# Side-chain chemistry at an antibody interface with a DUF3024 protein

An antibody binding this site must cover exposed aromatic and aliphatic side chains while accommodating the acidic and basic residues scattered among them. Burying the first kind is generally rewarded, but burying a charge without a partner is costly. The target is a DUF3024 domain-containing protein from *Desulfuromonas* sp., and the binder is an antibody Fv.

Target sequence: MALPQLLHKRAERLLDEYCRTRVPSWLKEELRLEFTIESETATVFQERRRCQGSCEWFRFPLAQFRYSEELNQWSLHHYDEQQQWRLYLNVNPSLDLNKLIQAVDADPMGFFWG

Starting design: VH: EVQLQQSGAELVRPGASVKLSCTASGFTDTDRFIHWVKQRPEQGLEWIGRILMRTGDTRYAPKFQDKATITADTSSNTAYLQLSSLTSEDTAVYYCTRGASYFLDAMTYWGQGTTLTVSS VL: DIQMTQTTSSLSASLGDRVTISCRASQDIYKFLNWYQQKPDGTVKLLIYYADSLHSGVPSRFSGSGSGTDYSLTISNLEQEDIATYFCQQSDDDPLTFGGGTKLEIK

In silico complex, binder last:
Amino acid sequence: MALPQLLHKRAERLLDEYCRTRVPSWLKEELRLEFTIESETATVFQERRRCQGSCEWFRFPLAQFRYSEELNQWSLHHYDEQQQWRLYLNVNPSLDLNKLIQAVDADPMGFFWG
Amino acid sequence: EVQLQQSGAELVRPGASVKLSCTASGFTDTDRFIHWVKQRPEQGLEWIGRILMRTGDTRYAPKFQDKATITADTSSNTAYLQLSSLTSEDTAVYYCTRGASYFLDAMTYWGQGTTLTVSS
Amino acid sequence: DIQMTQTTSSLSASLGDRVTISCRASQDIYKFLNWYQQKPDGTVKLLIYYADSLHSGVPSRFSGSGSGTDYSLTISNLEQEDIATYFCQQSDDDPLTFGGGTKLEIK
């Protein structure tokens, strides 16, 4: 199922703003943030630059936001060492996606940024 | 909890070198920066440089590029600041700091400071 | 290099007052602005990061604001323990740089 159009546009705006603004200038040549929205799921990736002769960008999962139509809320998921998305229990699901984005940024448990 | 314990005060002669240490305890990862900051008496704070503990990668302020060498020993969770060719201008308190987030680079934790006196 | 300017080098205020300390960057630093408190004994603590985010354990009477080149730290309801020097610091680009500090005294 796809997100309702208003939720999709809001999620796109919030994630685009986050991804464009949260990496400081000194780090931009080595780290960037990207996102995708597919179906009811928004996924944020960190991309790291690796150089061996030539330079390439490699993509790694950072955070995933899943929308539940039934509960009308987003849940936050982290990518674990078994390469599985797991529900992040340190923040409640919310219709306010920005609240969940701020939880990724704060990362008190080290589950997103290590 | 994270704590940064710095080595004790140093009294050294001009022209010598000194190596200051900063031992971190209470963190479970090495993917964070340790910074070194200089404060001369009644003066502001100057950033010397940083090291990423996991990789040993360093960055220096241009002013300190030929003065300072930052190294790390991950087995002891210790960062070092070596200062060479000491002069009276190197007399200062030196702080080590650690961030809580890789890319925000806020200096969340501060050591107690190490006083370096360069005197003939 | 990004220059950070705190035009007020010292400030006197009464207990219970509200004070605002200003900090200006020589270019846009995109909210990568932190505030530190240095007590007279030399102890340094983070107060505010990313312009307006309160560090854990810092009293809510401290707040930050600003964007672009202009930032401020506000301390409401001053207490005796707030006697310190306050530094802003940008973390947008290397070399990282500090403001000159604002020494706060209680009269």

All structures and outcomes below are computational predictions about the interface, not measurements. Antibody residues carry the prefix H: or L: for the heavy or light chain, target residues carry none, and numbering is sequential along each chain. Each mutant is built on, and compared with, the best design so far, called the template.

At the start, target Trp26 is surrounded by H:Phe33, H:Arg50, H:Asp105 and CDR-L3, while L:Phe32 lies across Arg22, Val23 and Pro24.

## 1. L:Ser53→Lys

The edit L:Ser53→Lys, in CDR-L2, is predicted to strengthen binding. The serine has no lasting contact with the target, whereas the lysine forms a salt bridge with Asp105 and a hydrogen bond with Gln102. A long, cationic side chain plausibly suits an acidic surface that serine cannot reach. Elsewhere, H:Asp31 pairs with Arg48 and H:Phe103 meets Leu31. This mutant becomes the template.

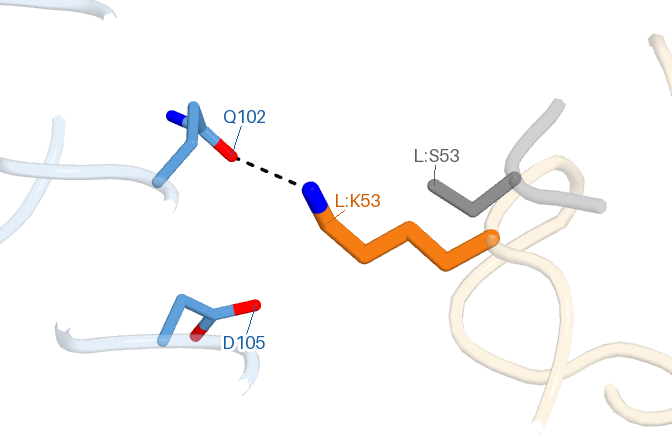
L:Ser53→Lys near Gln102 and Asp105, with the old side chain in gray, the new one in orange and target residues in blue. In every panel, a dashed line is a polar contact in that particular model; only those that persist from model to model count as bonds in the text.

## 2. L:Phe32→Ser and L:Tyr50→Trp

Combining L:Phe32→Ser with L:Tyr50→Trp is computed to be strongly unfavorable. In the template, the CDR-L1 phenylalanine covers Arg22 through Pro24, and the CDR-L2 tyrosine rests against Arg22. Serine gives up a broad nonpolar face and tryptophan demands more room. Either could be responsible, and the mutant cannot be placed reliably on the target.

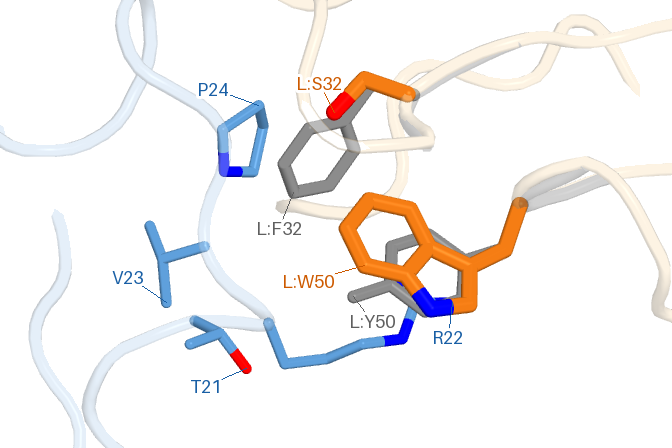
L:Phe32→Ser and L:Tyr50→Trp, superimposed on the template's pose beside Thr21, Arg22, Val23 and Pro24.

## 3. H:Arg50→Ala and H:Ser101→Gly

Together, H:Arg50→Ala and H:Ser101→Gly are predicted to destabilize the complex. Shortening the CDR-H2 arginine ends its packing against Trp26, and glycine in CDR-H3 only grazes Trp113, which the serine contacts. H:His35 and H:Arg59 now engage Trp26, but apparently do not compensate for the reduced packing on the tryptophans. L:Asp92 also loses a hydrogen bond to Ser25.

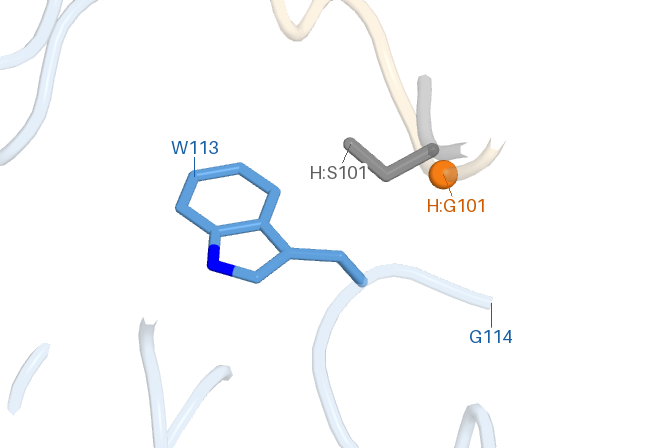
H:Ser101→Gly beside Trp113 and Gly114.

## 4. H:Tyr102→Ala and H:Leu104→Tyr

The CDR-H3 edits H:Tyr102→Ala and H:Leu104→Tyr are predicted to weaken binding severely. The template sets the tyrosine against Arg48 and the leucine against Trp113. Removing a ring from beside the arginine may cost packing, and adding one beside the tryptophan may crowd it. With no dependable binding geometry for the mutant, both remain conjectures.

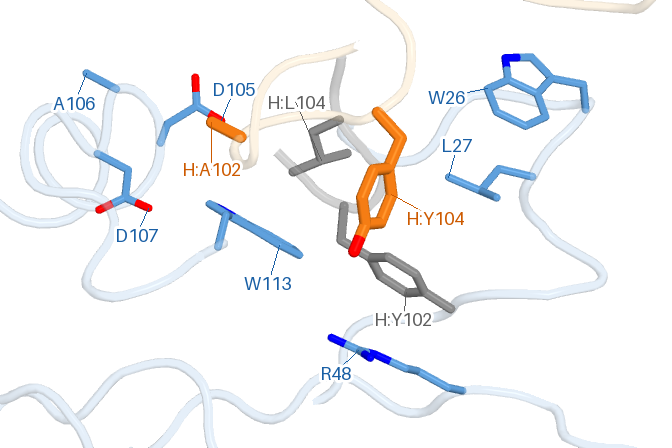
H:Tyr102→Ala and H:Leu104→Tyr, overlaid on the template's pose among Trp26, Leu27, Arg48, Asp105, Ala106, Asp107 and Trp113.

## 5. H:Arg54→Tyr

On its own, H:Arg54→Tyr is computed to be unfavorable. The CDR-H2 arginine sits close to the like charge of target Arg50, and the tyrosine packs against that residue instead. Trading repulsion for packing would ordinarily help, so the contacts do not explain this result. The template keeps its arginine.

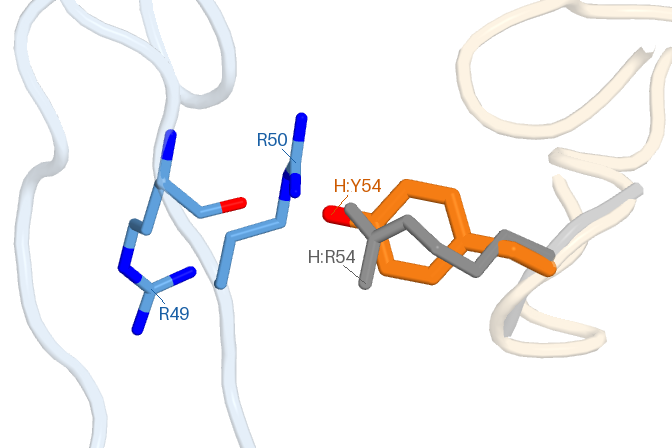
H:Arg54→Tyr near target Arg49 and Arg50, with the template laid onto the mutant's pose.

## 6. H:Arg50→Lys and H:Tyr102→Arg

With H:Arg50→Lys and H:Tyr102→Arg, the complex is predicted to be greatly destabilized. Lysine retains the charge but lacks the flat guanidinium group that can lie against an indole such as that of Trp26. The new arginine, meanwhile, would bring positive charge to where the tyrosine contacts Arg48. The mutant's placement is too uncertain to test either explanation.

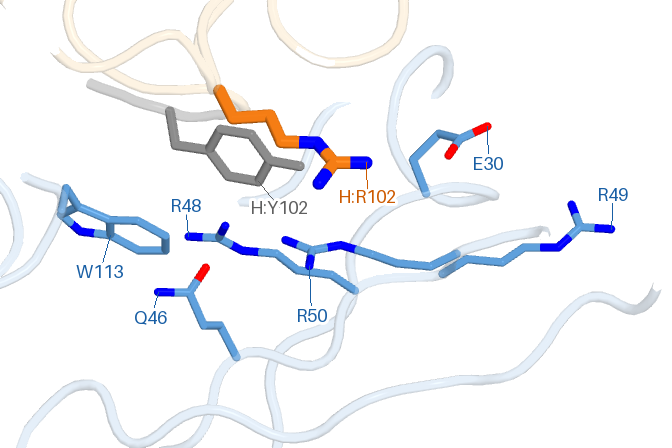
H:Tyr102→Arg, modelled in the template's pose with target Glu30, Gln46, Arg48, Arg49, Arg50 and Trp113.

## 7. H:Arg54→Lys and L:Tyr49→Arg

Pairing H:Arg54→Lys with the framework edit L:Tyr49→Arg is predicted to weaken binding. The lysine leaves the vicinity of target Arg50 without finding a partner. Where the tyrosine only brushes the target, the arginine forms a salt bridge with Asp105 and hydrogen bonds to the backbone of Asp105 and Ala106. However, it also approaches the positive Arg22, and L:Lys53 loses its own bridge to Asp105. The added cation thus seems to replace an existing interaction while introducing repulsion, and new CDR-H3 contacts with Pro24, Trp113 and Gly114 do not rescue the mutant.

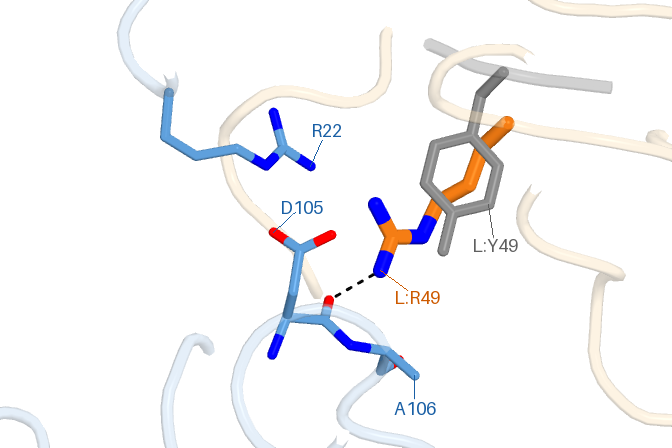
L:Tyr49→Arg with Arg22, Asp105 and Ala106.

## 8. L:Phe32→Tyr and L:Ser91→Thr

The pair L:Phe32→Tyr and L:Ser91→Thr is computed to be highly unfavorable. These edits add just a hydroxyl to the ring covering Arg22 through Pro24, and a methyl to the CDR-L3 residue whose backbone hydrogen-bonds to Trp26. No credible pose emerges, which may mean that at least one of these positions has little room to spare.

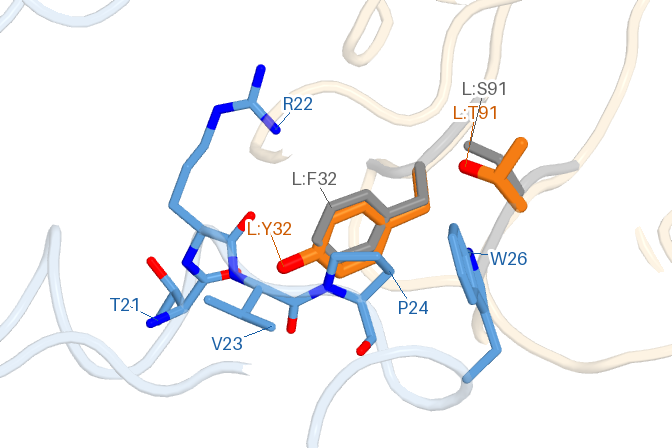
L:Phe32→Tyr and L:Ser91→Thr, placed in the template's pose next to Thr21, Arg22, Val23, Pro24 and Trp26.

## 9. H:Arg54→Lys and H:Phe103→Ser

Introducing H:Arg54→Lys alongside H:Phe103→Ser is predicted to destabilize the complex. The lysine again makes no sustained contact. In CDR-H3, the phenylalanine's packing against Leu27 and Leu31 gives way to glancing contact with Arg22 and Trp113, and H:Arg32 loses its hydrogen bond to the Gly114 backbone. Serine appears to surrender packing without establishing a replacement, though the lysine may share the cost.

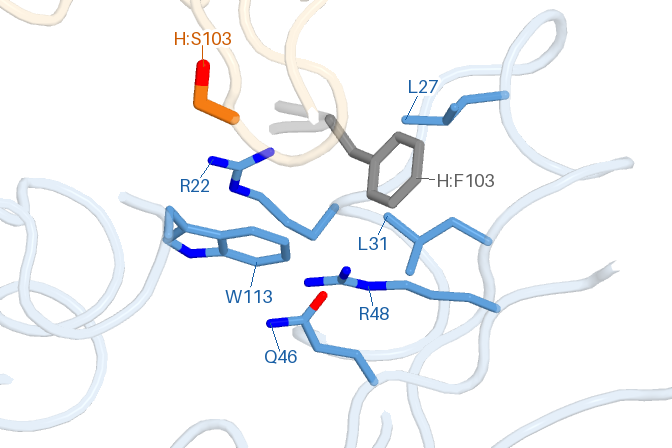
H:Phe103→Ser amid Arg22, Leu27, Leu31, Gln46, Arg48 and Trp113.

## 10. H:Arg54→Tyr and L:Asp92→Glu

When H:Arg54→Tyr is joined by L:Asp92→Glu, the result is computed to be favorable. The glutamate in CDR-L3 preserves the aspartate's hydrogen bonds with Ser25 and the Trp26 backbone, but the antibody shifts on the target. The tyrosine, replacing an arginine near target Arg50, now hydrogen-bonds to Glu30 and the Arg49 backbone and rests on Cys51.

In the new pose, L:Tyr30 meets Thr21, L:Lys31 forms a salt bridge with Asp105, and L:Tyr50 hydrogen-bonds to Arg22. The links from H:Asp31 to Arg48, H:Arg32 to Gly114 and L:Lys53 to Gln102 are lost.

This mutant differs from mutant 5 only by the glutamate, whose extra length may permit a pose that suits the tyrosine. Its effect without the tyrosine is unknown. Both edits enter the template.

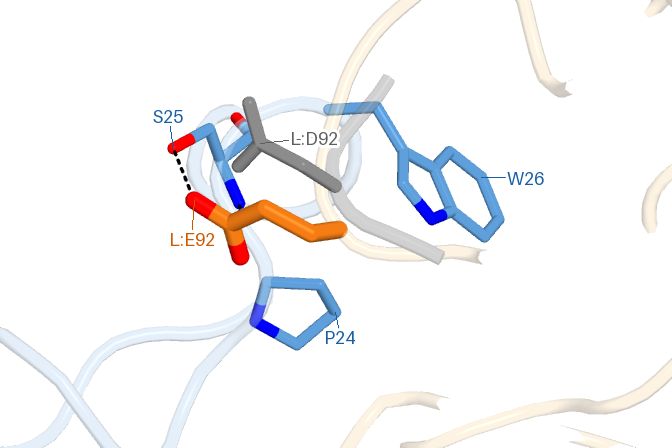
L:Asp92→Glu alongside Pro24, Ser25 and Trp26.

## 11. L:Phe32→Leu and L:Tyr50→Phe

Applying L:Phe32→Leu and L:Tyr50→Phe is predicted to weaken binding sharply. Leucine keeps contact with Pro24 but lets go of Arg22 and Val23. The new phenylalanine still lies against Arg22, yet lacks the hydroxyl with which tyrosine bonds to Arg22 and Asp105. The interactions of L:Lys31 with Asp105, L:Lys53 with Ala106 and H:Tyr54 with Glu30 also disappear. Reduced coverage and a broken polar network probably both contribute.

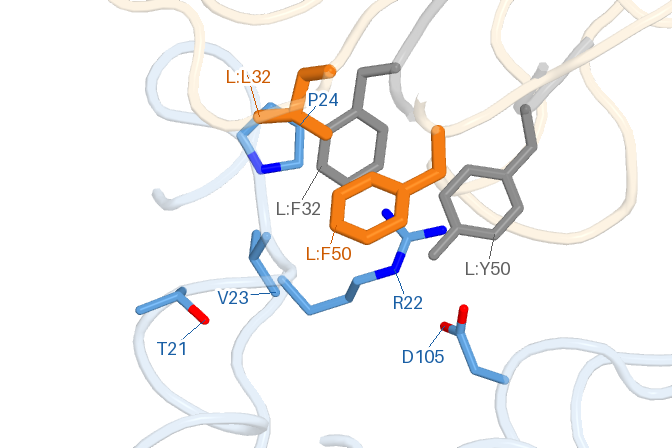
L:Phe32→Leu and L:Tyr50→Phe facing Thr21, Arg22, Val23, Pro24 and Asp105.

## 12. H:Phe33→Leu and H:Arg50→Gly

The combination of H:Phe33→Leu and H:Arg50→Gly is computed to be very unfavorable. Both original residues pack against Trp26, and the CDR-H1 phenylalanine also contacts Leu27. Shrinking them together probably dismantles the heavy-chain wall around the tryptophan, although the prediction settles on no trustworthy arrangement.

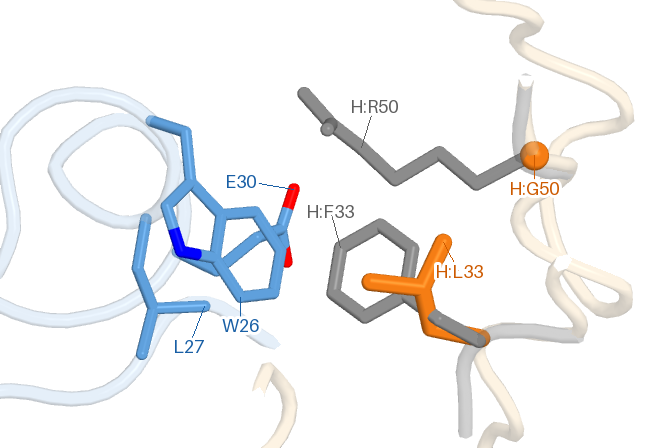
H:Phe33→Leu and H:Arg50→Gly, transferred onto the template's pose near Trp26, Leu27 and Glu30.

## 13. H:His35→Leu and H:Tyr54→Phe

A mutant carrying H:His35→Leu and H:Tyr54→Phe is predicted to form a less stable complex. The CDR-H1 histidine's marginal contact with Trp26 vanishes. Phenylalanine cannot make the tyrosine's hydrogen bonds to Glu30 and Arg49, and settles against target Arg50 as the pose shifts.

New salt bridges join H:Asp31 to target Arg48 and Arg50, and H:Arg50 to Glu30. Against these, H:Phe33 leaves Trp26, L:Tyr30 leaves Thr21 and L:Lys31 leaves Asp105. The tyrosine hydroxyl may help hold the template's pose, but its role is not isolated here.

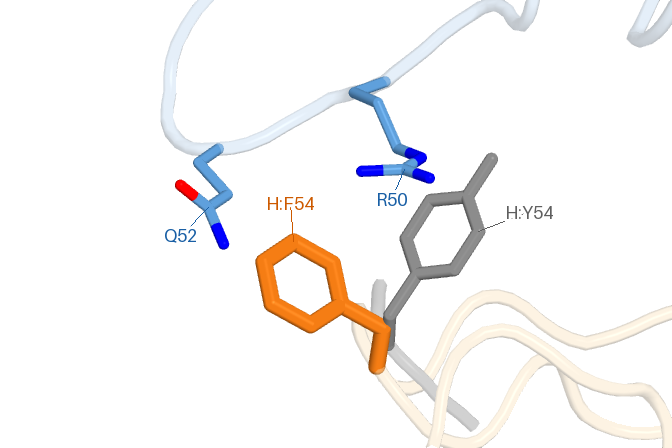
H:Tyr54→Phe near target Arg50 and Gln52, with the template superimposed on the mutant's pose.

## 14. H:Phe103→Thr and H:Asp105→Pro

In CDR-H3, H:Phe103→Thr and H:Asp105→Pro are together predicted to stabilize the complex. The phenylalanine's contacts with Leu31 and Arg48 are exchanged for a threonine that packs against Trp113 and hydrogen-bonds to its backbone. Unlike the serine of mutant 9, threonine has a methyl group to offer, though the two mutants differ elsewhere too.

The aspartate, only lightly in contact with Trp26, becomes a proline resting on Pro24. This removes a charge from nonpolar surroundings and may stiffen the loop. Neither edit can be credited alone, and both are retained.

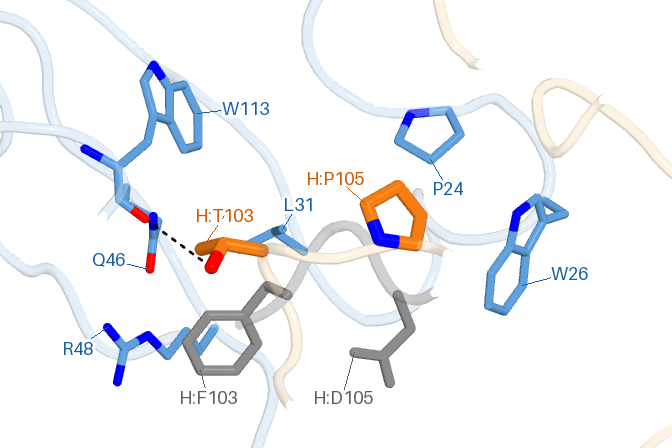
H:Phe103→Thr and H:Asp105→Pro with Pro24, Trp26, Leu31, Gln46, Arg48 and Trp113.

## What the target asks of a binder

The best design is mutant 14, which carries H:Arg54→Tyr, H:Phe103→Thr, H:Asp105→Pro, L:Ser53→Lys and L:Asp92→Glu. Its interface is modelled with confidence, and it is predicted to bind far more strongly than the starting design.

Final design: VH: EVQLQQSGAELVRPGASVKLSCTASGFTDTDRFIHWVKQRPEQGLEWIGRILMYTGDTRYAPKFQDKATITADTSSNTAYLQLSSLTSEDTAVYYCTRGASYTLPAMTYWGQGTTLTVSS VL: DIQMTQTTSSLSASLGDRVTISCRASQDIYKFLNWYQQKPDGTVKLLIYYADKLHSGVPSRFSGSGSGTDYSLTISNLEQEDIATYFCQQSEDDPLTFGGGTKLEIK

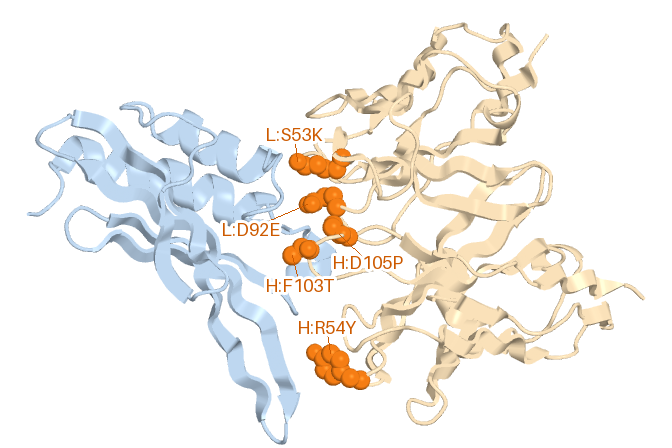
The final complex, with the target in pale blue, the antibody in pale orange and side chains that differ from the start as orange spheres.

The predictions favor close coverage of the stretch from Arg22 to Trp26. The ring of L:Phe32 spans Arg22 through Pro24, while H:Phe33, H:Arg50 and L:Leu96 enclose Trp26. Backbone hydrogen bonds from L:Ser91 and L:Glu92 secure Ser25 and Trp26. In CDR-H3, the preferred arrangement has an aromatic H:Tyr102 against Leu31 and Arg48, with the compact H:Thr103 and H:Pro105 against Trp113 and Pro24.

Around this core, the models favor well-placed polar groups. L:Tyr50 links Arg22 and Asp105, and L:Lys31 and L:Lys53 reach Asp105 and the Ala106 backbone, respectively. H:Tyr54 bonds to Glu30, but is favored only in the company of L:Glu92.

Although they rest mostly on paired edits, the predictions argue against shrinking the residues around Trp26, altering L:Phe32, removing the hydroxyls of L:Tyr50 and H:Tyr54, or adding positive charge beside Arg22 or Arg48. A new salt bridge appears to be of little value when it comes at the expense of established contacts.